The target was adenylate kinase from Bacteria candidate phyla.

Target sequence: MNSKIKPDIIIYGGPGSGKSTQAELLVKKLHAEHMNMGELLRDAVSRKRAGWQDVKKYMDKGGLVPERITSQLVHNFVAKAPKHRQIVFDGYPRRLLQIKLLRKVQDKFKRQAIMVLVDLPNKVAKERLISRAKIEGRLDDANPKTVVARIKVFQERAKEVTGYYRQQKSLIKINGDQLVEKVARDIWEMVSAL

Starting binder sequence: MKVEGIKSVKELKEFLKKHPLSKAKDKKIYVFLNEDGNEVDVLLFEYEGEYYALLIGDFDEYLALFILSKEEFEELVKIAKEKAKKQ

Nothing here was measured; every structure and every outcome was predicted by computation.

The first mutant carried Y47D, and its predicted binding rose. The binder's Tyr47, on its third strand, had rested against the target's Lys145. Aspartate kept that contact and added a salt bridge, so charge pairing was the likely source of the gain. This mutant became the running best.

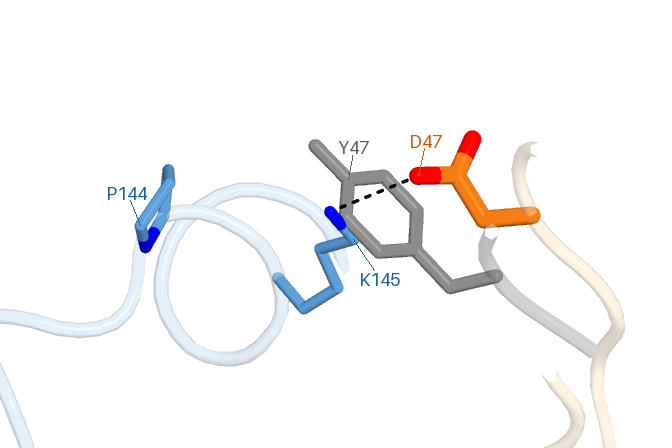
Y47D beside target Pro144 and Lys145, with the old side chain in gray, the new one in orange and target residues in blue. In every panel, a dashed line is a polar contact in that particular model; the text counts only contacts that most of the models share.

With I29F and D47Y, the modeled complex appeared far less stable than the running best. Ile29, on the binder's second strand, had lain against Lys152, Val153 and Glu156 of a target helix. The mutant could not be placed reliably, so its contacts were unknown. Giving up the new salt bridge probably contributed, but the two swaps were not separated.

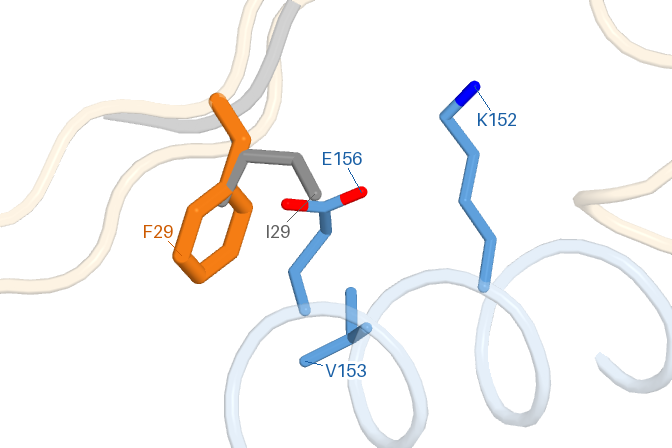
I29F, overlaid on the earlier pose, with target Lys152, Val153 and Glu156.

After K25Y, I29F and F45Y, the binder showed a large loss in predicted affinity. Its first-strand Lys25 had paired with target Glu160, and its third-strand Phe45 had touched target Lys145 and Ala149. No dependable binding mode emerged. Tyrosine could not have kept the lysine's salt bridge, although any of the swaps might have been responsible.

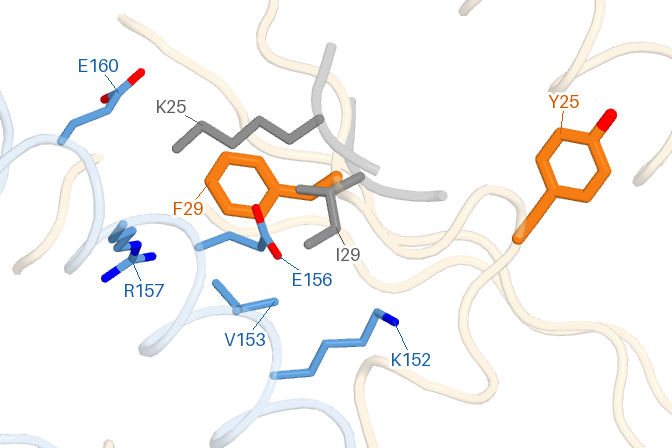
I29F and K25Y, overlaid on the earlier pose, near target Val153, Glu156 and Glu160.

The combination of F45Y, G57F and D60E was modeled next, and it appeared to impair binding. In a binder loop, the Gly57 backbone had hydrogen-bonded to target Arg157, while Asp60 had only grazed the target. A bulky ring in place of glycine may have distorted that loop, but the mutant's position was too uncertain to tell.

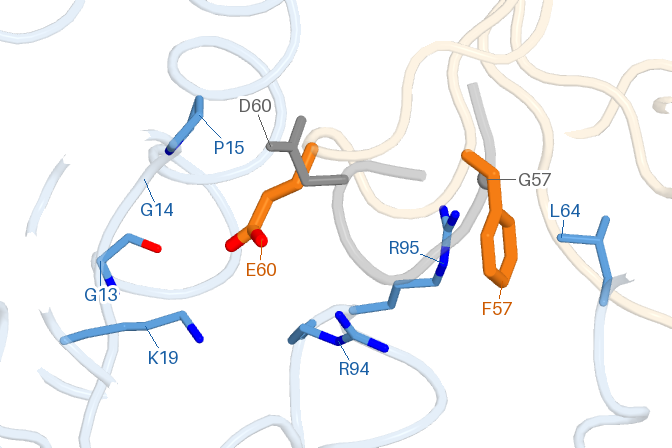
D60E and G57F near target Pro15, Leu64, Arg94 and Arg95.

When L43I and D58Y were tried, computed binding dropped sharply. The binder's third-strand Leu43 had sat against target Ala149 and Val153. Its loop residue Asp58 had formed a salt bridge with target Arg95 and a hydrogen bond with target Gln98. Without a trustworthy pose, lost polar contacts and altered packing both remained plausible causes.

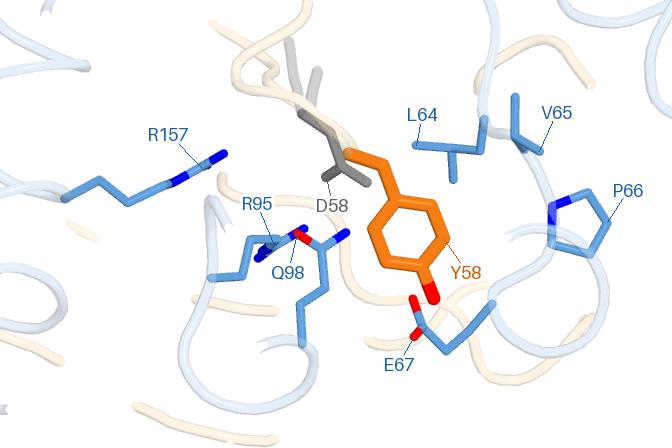
D58Y near target Glu67, Arg95, Gln98 and Arg157.

Carrying F45L alone, the predicted complex appeared less stable than the running best. The new contacts could not be established, but leucine preserved the hydrophobic character of binder Phe45. This suggested that the ring's size or flat shape mattered against target Lys145 and Ala149.

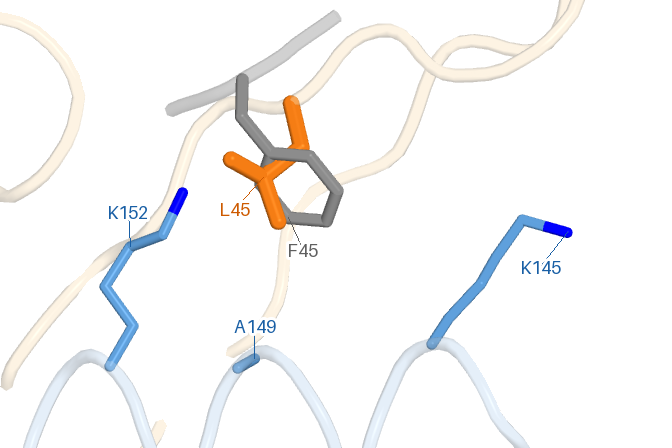
F45L with target Lys145, Ala149 and Lys152.

After N38D and L63F, the binder was expected to lose much of its affinity. Its Asn38 and Leu63, on the third and fifth strands, had both contacted target Leu64, and the asparagine had hydrogen-bonded to the backbone of target Val65. Aspartate lacks the amide donor, and phenylalanine may have crowded this target loop, though no reliable structure supported either inference.

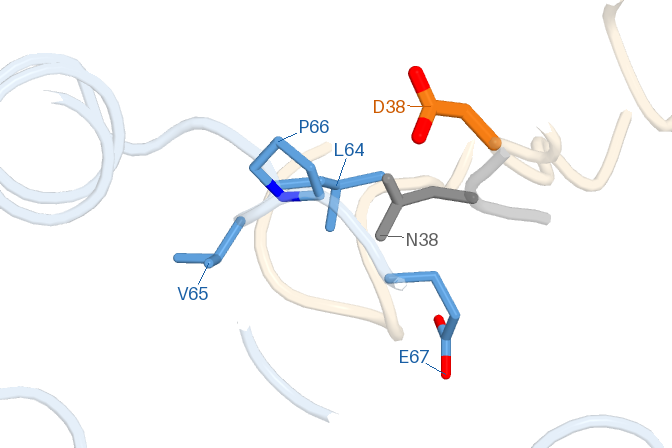
N38D, overlaid on the earlier pose, with target Leu64, Val65, Pro66 and Glu67.

Modeled together, Y52R, D58T and E61F appeared to impair binding severely. The binder's fourth-strand Tyr52 had leaned on target Lys145, where arginine would bring like charges together. The other swaps removed two acids from a binder loop, including the partner of target Arg95. The binding mode was unresolved, and no single swap could be blamed.

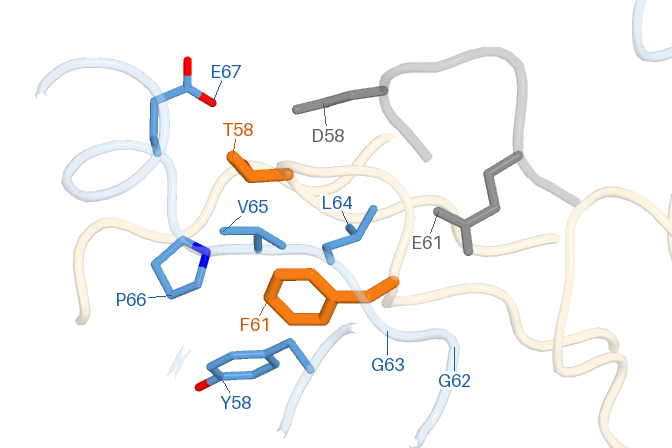
D58T and E61F, overlaid on the earlier pose, near target Gly62, Leu64 and Glu67.

With I56L, predicted binding fell steeply. Ile56, on the binder's fourth strand, had nestled against target Arg150 and Val153, whereas the mutant found no convincing placement. Because the two side chains are isomers, the result pointed to a need for isoleucine's shape, whose branching near the backbone also suits a strand.

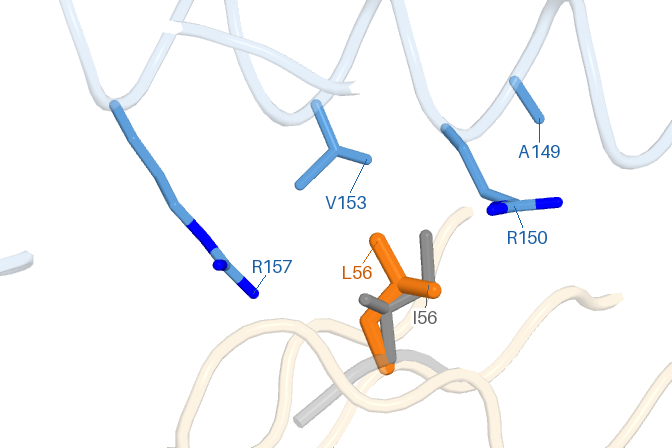
I56L, overlaid on the earlier pose, with target Ala149, Arg150, Val153 and Arg157.

Carrying I29F, L54F and D58P, the modeled complex appeared more stable than the running best. On the binder's fourth strand, Leu54 had reached only target Ala149, whereas Phe54 spread across target Thr146, Ala149, Arg150 and Val153. Binder Pro58 gave up the aspartate's polar bonds, but it removed a negative charge near target Glu67 and lay against target Leu64 and Arg95. Binder Phe29 kept contact with target Val153 and Glu156 but not Lys152.

Broader helix coverage and reduced repulsion plausibly explained the gain, although no swap was isolated. I29F, present in two earlier failures, was evidently tolerable in this company. All three swaps were carried forward.

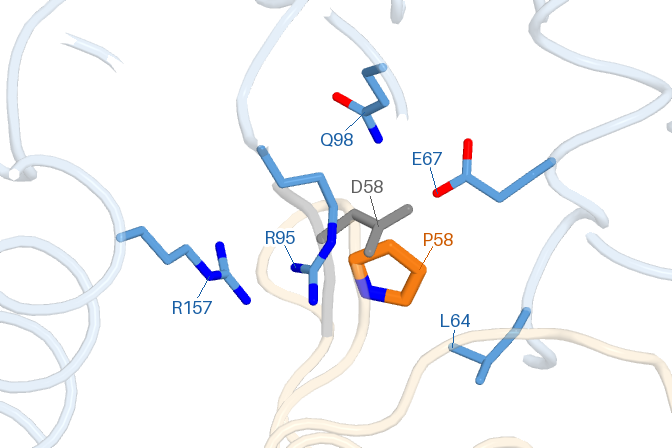
D58P with target Leu64, Glu67, Arg95, Gln98 and Arg157.

After N34H and L65I, the binder showed lower predicted affinity than the new running best. Its second-strand His34 settled against target Leu64, which asparagine had scarcely reached. However, its fifth-strand Leu65 had contacted target Lys145 and Thr146, and isoleucine only brushed the latter. Binder Phe29 and Phe45 also lost helix contacts, and these losses may have outweighed the gains along the target loop.

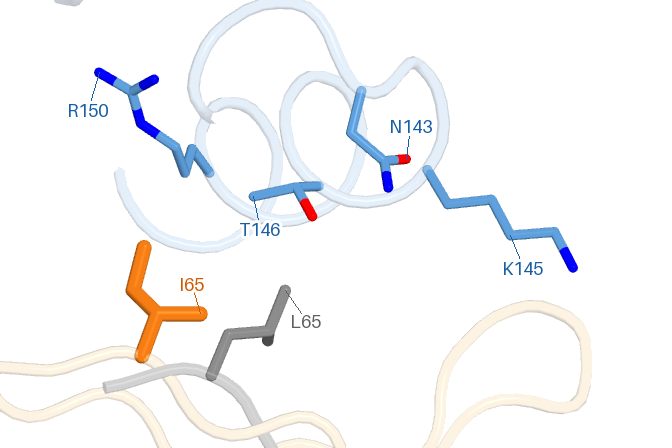
L65I with target Asn143, Lys145, Thr146 and Arg150.

The next model combined N34A, E48V and F54M, which appeared to weaken binding greatly. Binder position 34 remained marginal to the interface. Valine abolished the salt bridge between the binder's loop residue Glu48 and target Lys145, and Met54 retained only target Ala149 from the ring's broad footprint. Either loss could have accounted for the decline.

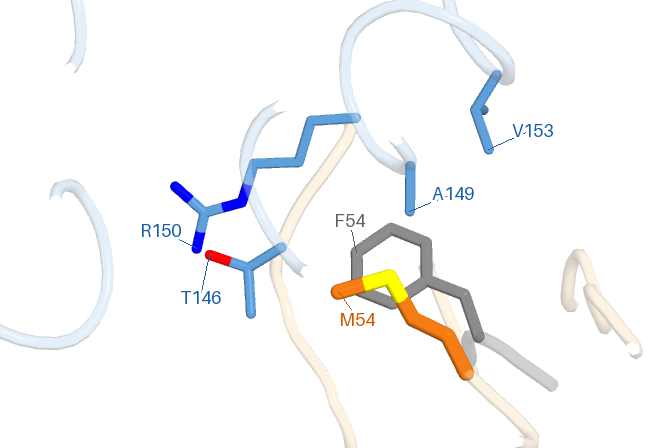
F54M with target Thr146, Ala149, Arg150 and Val153.

When Y52L and Y62H were tried, computed binding rose markedly. Binder Leu52 lay against target Lys145 as tyrosine had, while His62, in a binder loop, only skimmed target Thr146 and Arg150 where tyrosine had rested on the threonine. These local changes did not explain so large a gain. Elsewhere, binder Asp47 gained packing and a backbone hydrogen bond with target Lys145, and binder Glu4 reached target Gly63, so the smaller side chains perhaps let the binder seat differently. This mutant became the running best.

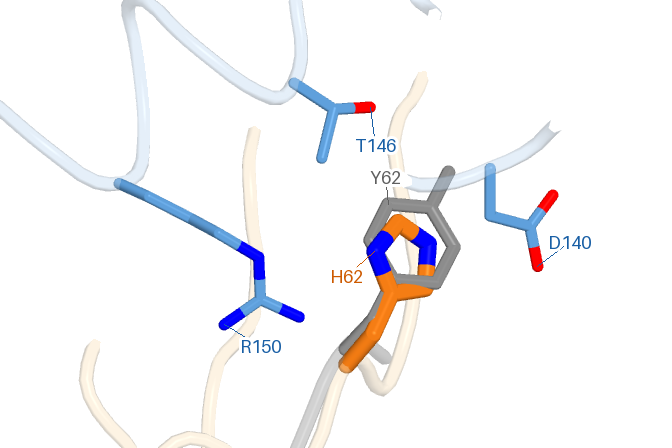
Y62H with target Asp140, Thr146 and Arg150.

With K25E and F45I, the predicted complex appeared much less stable than the running best. Binder Lys25 had formed a salt bridge with target Glu160 and a hydrogen bond to the backbone of target Glu156; glutamate lost both and put a like charge beside Glu156. Binder Ile45 hardly reached target Lys152, whereas phenylalanine had covered both it and Ala149. Both changes probably hurt, in keeping with earlier mutants at these positions.

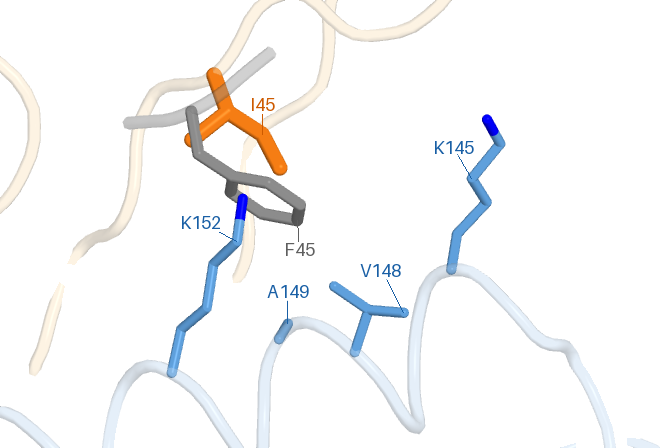
F45I with target Lys145, Val148, Ala149 and Lys152.

After E61N, the binder showed a loss in modeled affinity. Its loop residue Glu61 had lain against target Leu64, and asparagine met target Tyr58 instead. The hydrogen bond from binder Asp36 to that tyrosine disappeared, as did packing by binder Glu4 and Asp47, suggesting a disturbance that spread beyond the swapped residue.

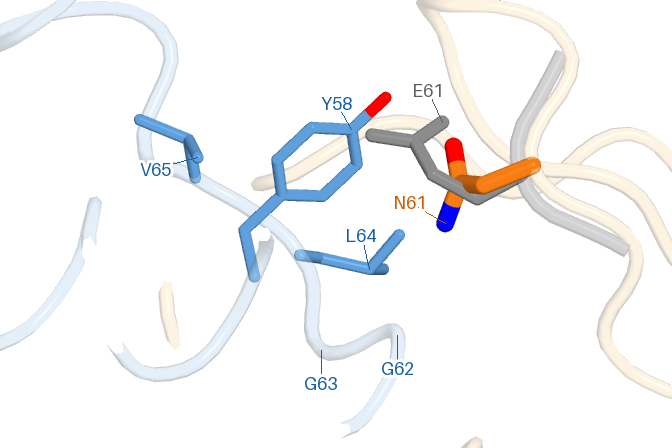
E61N with target Tyr58, Gly62, Gly63, Leu64 and Val65.

The best design overall was therefore the mutant that introduced Y52L and Y62H, which also retained Y47D, I29F, L54F and D58P. It was predicted to bind far better than the starting design, and its interface was modeled with confidence.

Final binder sequence: MKVEGIKSVKELKEFLKKHPLSKAKDKKFYVFLNEDGNEVDVLLFEDEGEYLAFLIGPFDEHLALFILSKEEFEELVKIAKEKAKKQ

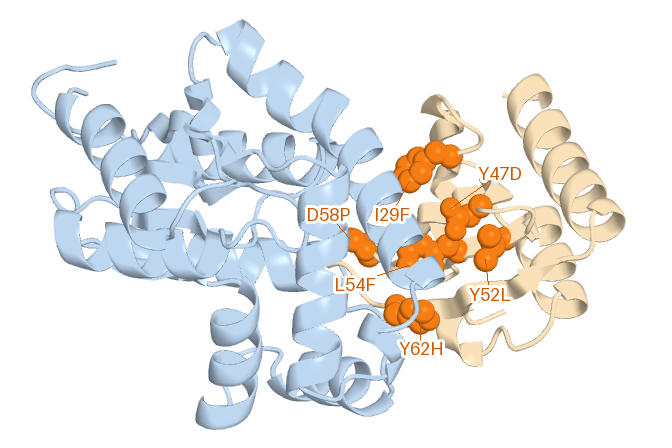
The final complex, with the target in pale blue, the binder in pale orange and side chains that differ from the start as orange spheres.

Taken together, the predictions favored a hydrophobic binder face against the target helix bearing Ala149, Arg150, Lys152 and Val153. That face had phenylalanine at positions 45 and 54 and isoleucine at 56, supported by Phe29 and Leu43, with single swaps backing only Phe45 and Ile56. Around target Lys145, they favored acids at binder positions 47 and 48 beside leucines at 52 and 65. Target Leu64 anchored a second patch, met by binder Asn38, Pro58, Glu61 and Leu63. Complementary charges completed the interface, with binder Lys23 and Lys25 facing target Glu160, and binder Glu39, Asp41 and Asp60 facing the target's cluster of Arg94, Arg95 and Arg157.

The predictions disfavored leucine at binder positions 45 and 56 and asparagine at 61. Less directly, they argued against replacing the binder's Phe54, enlarging Gly57, or removing the charge of Lys25 or the acids near target Lys145. On this target, side-chain shape appeared to matter enough that even conservative hydrophobic swaps could be costly.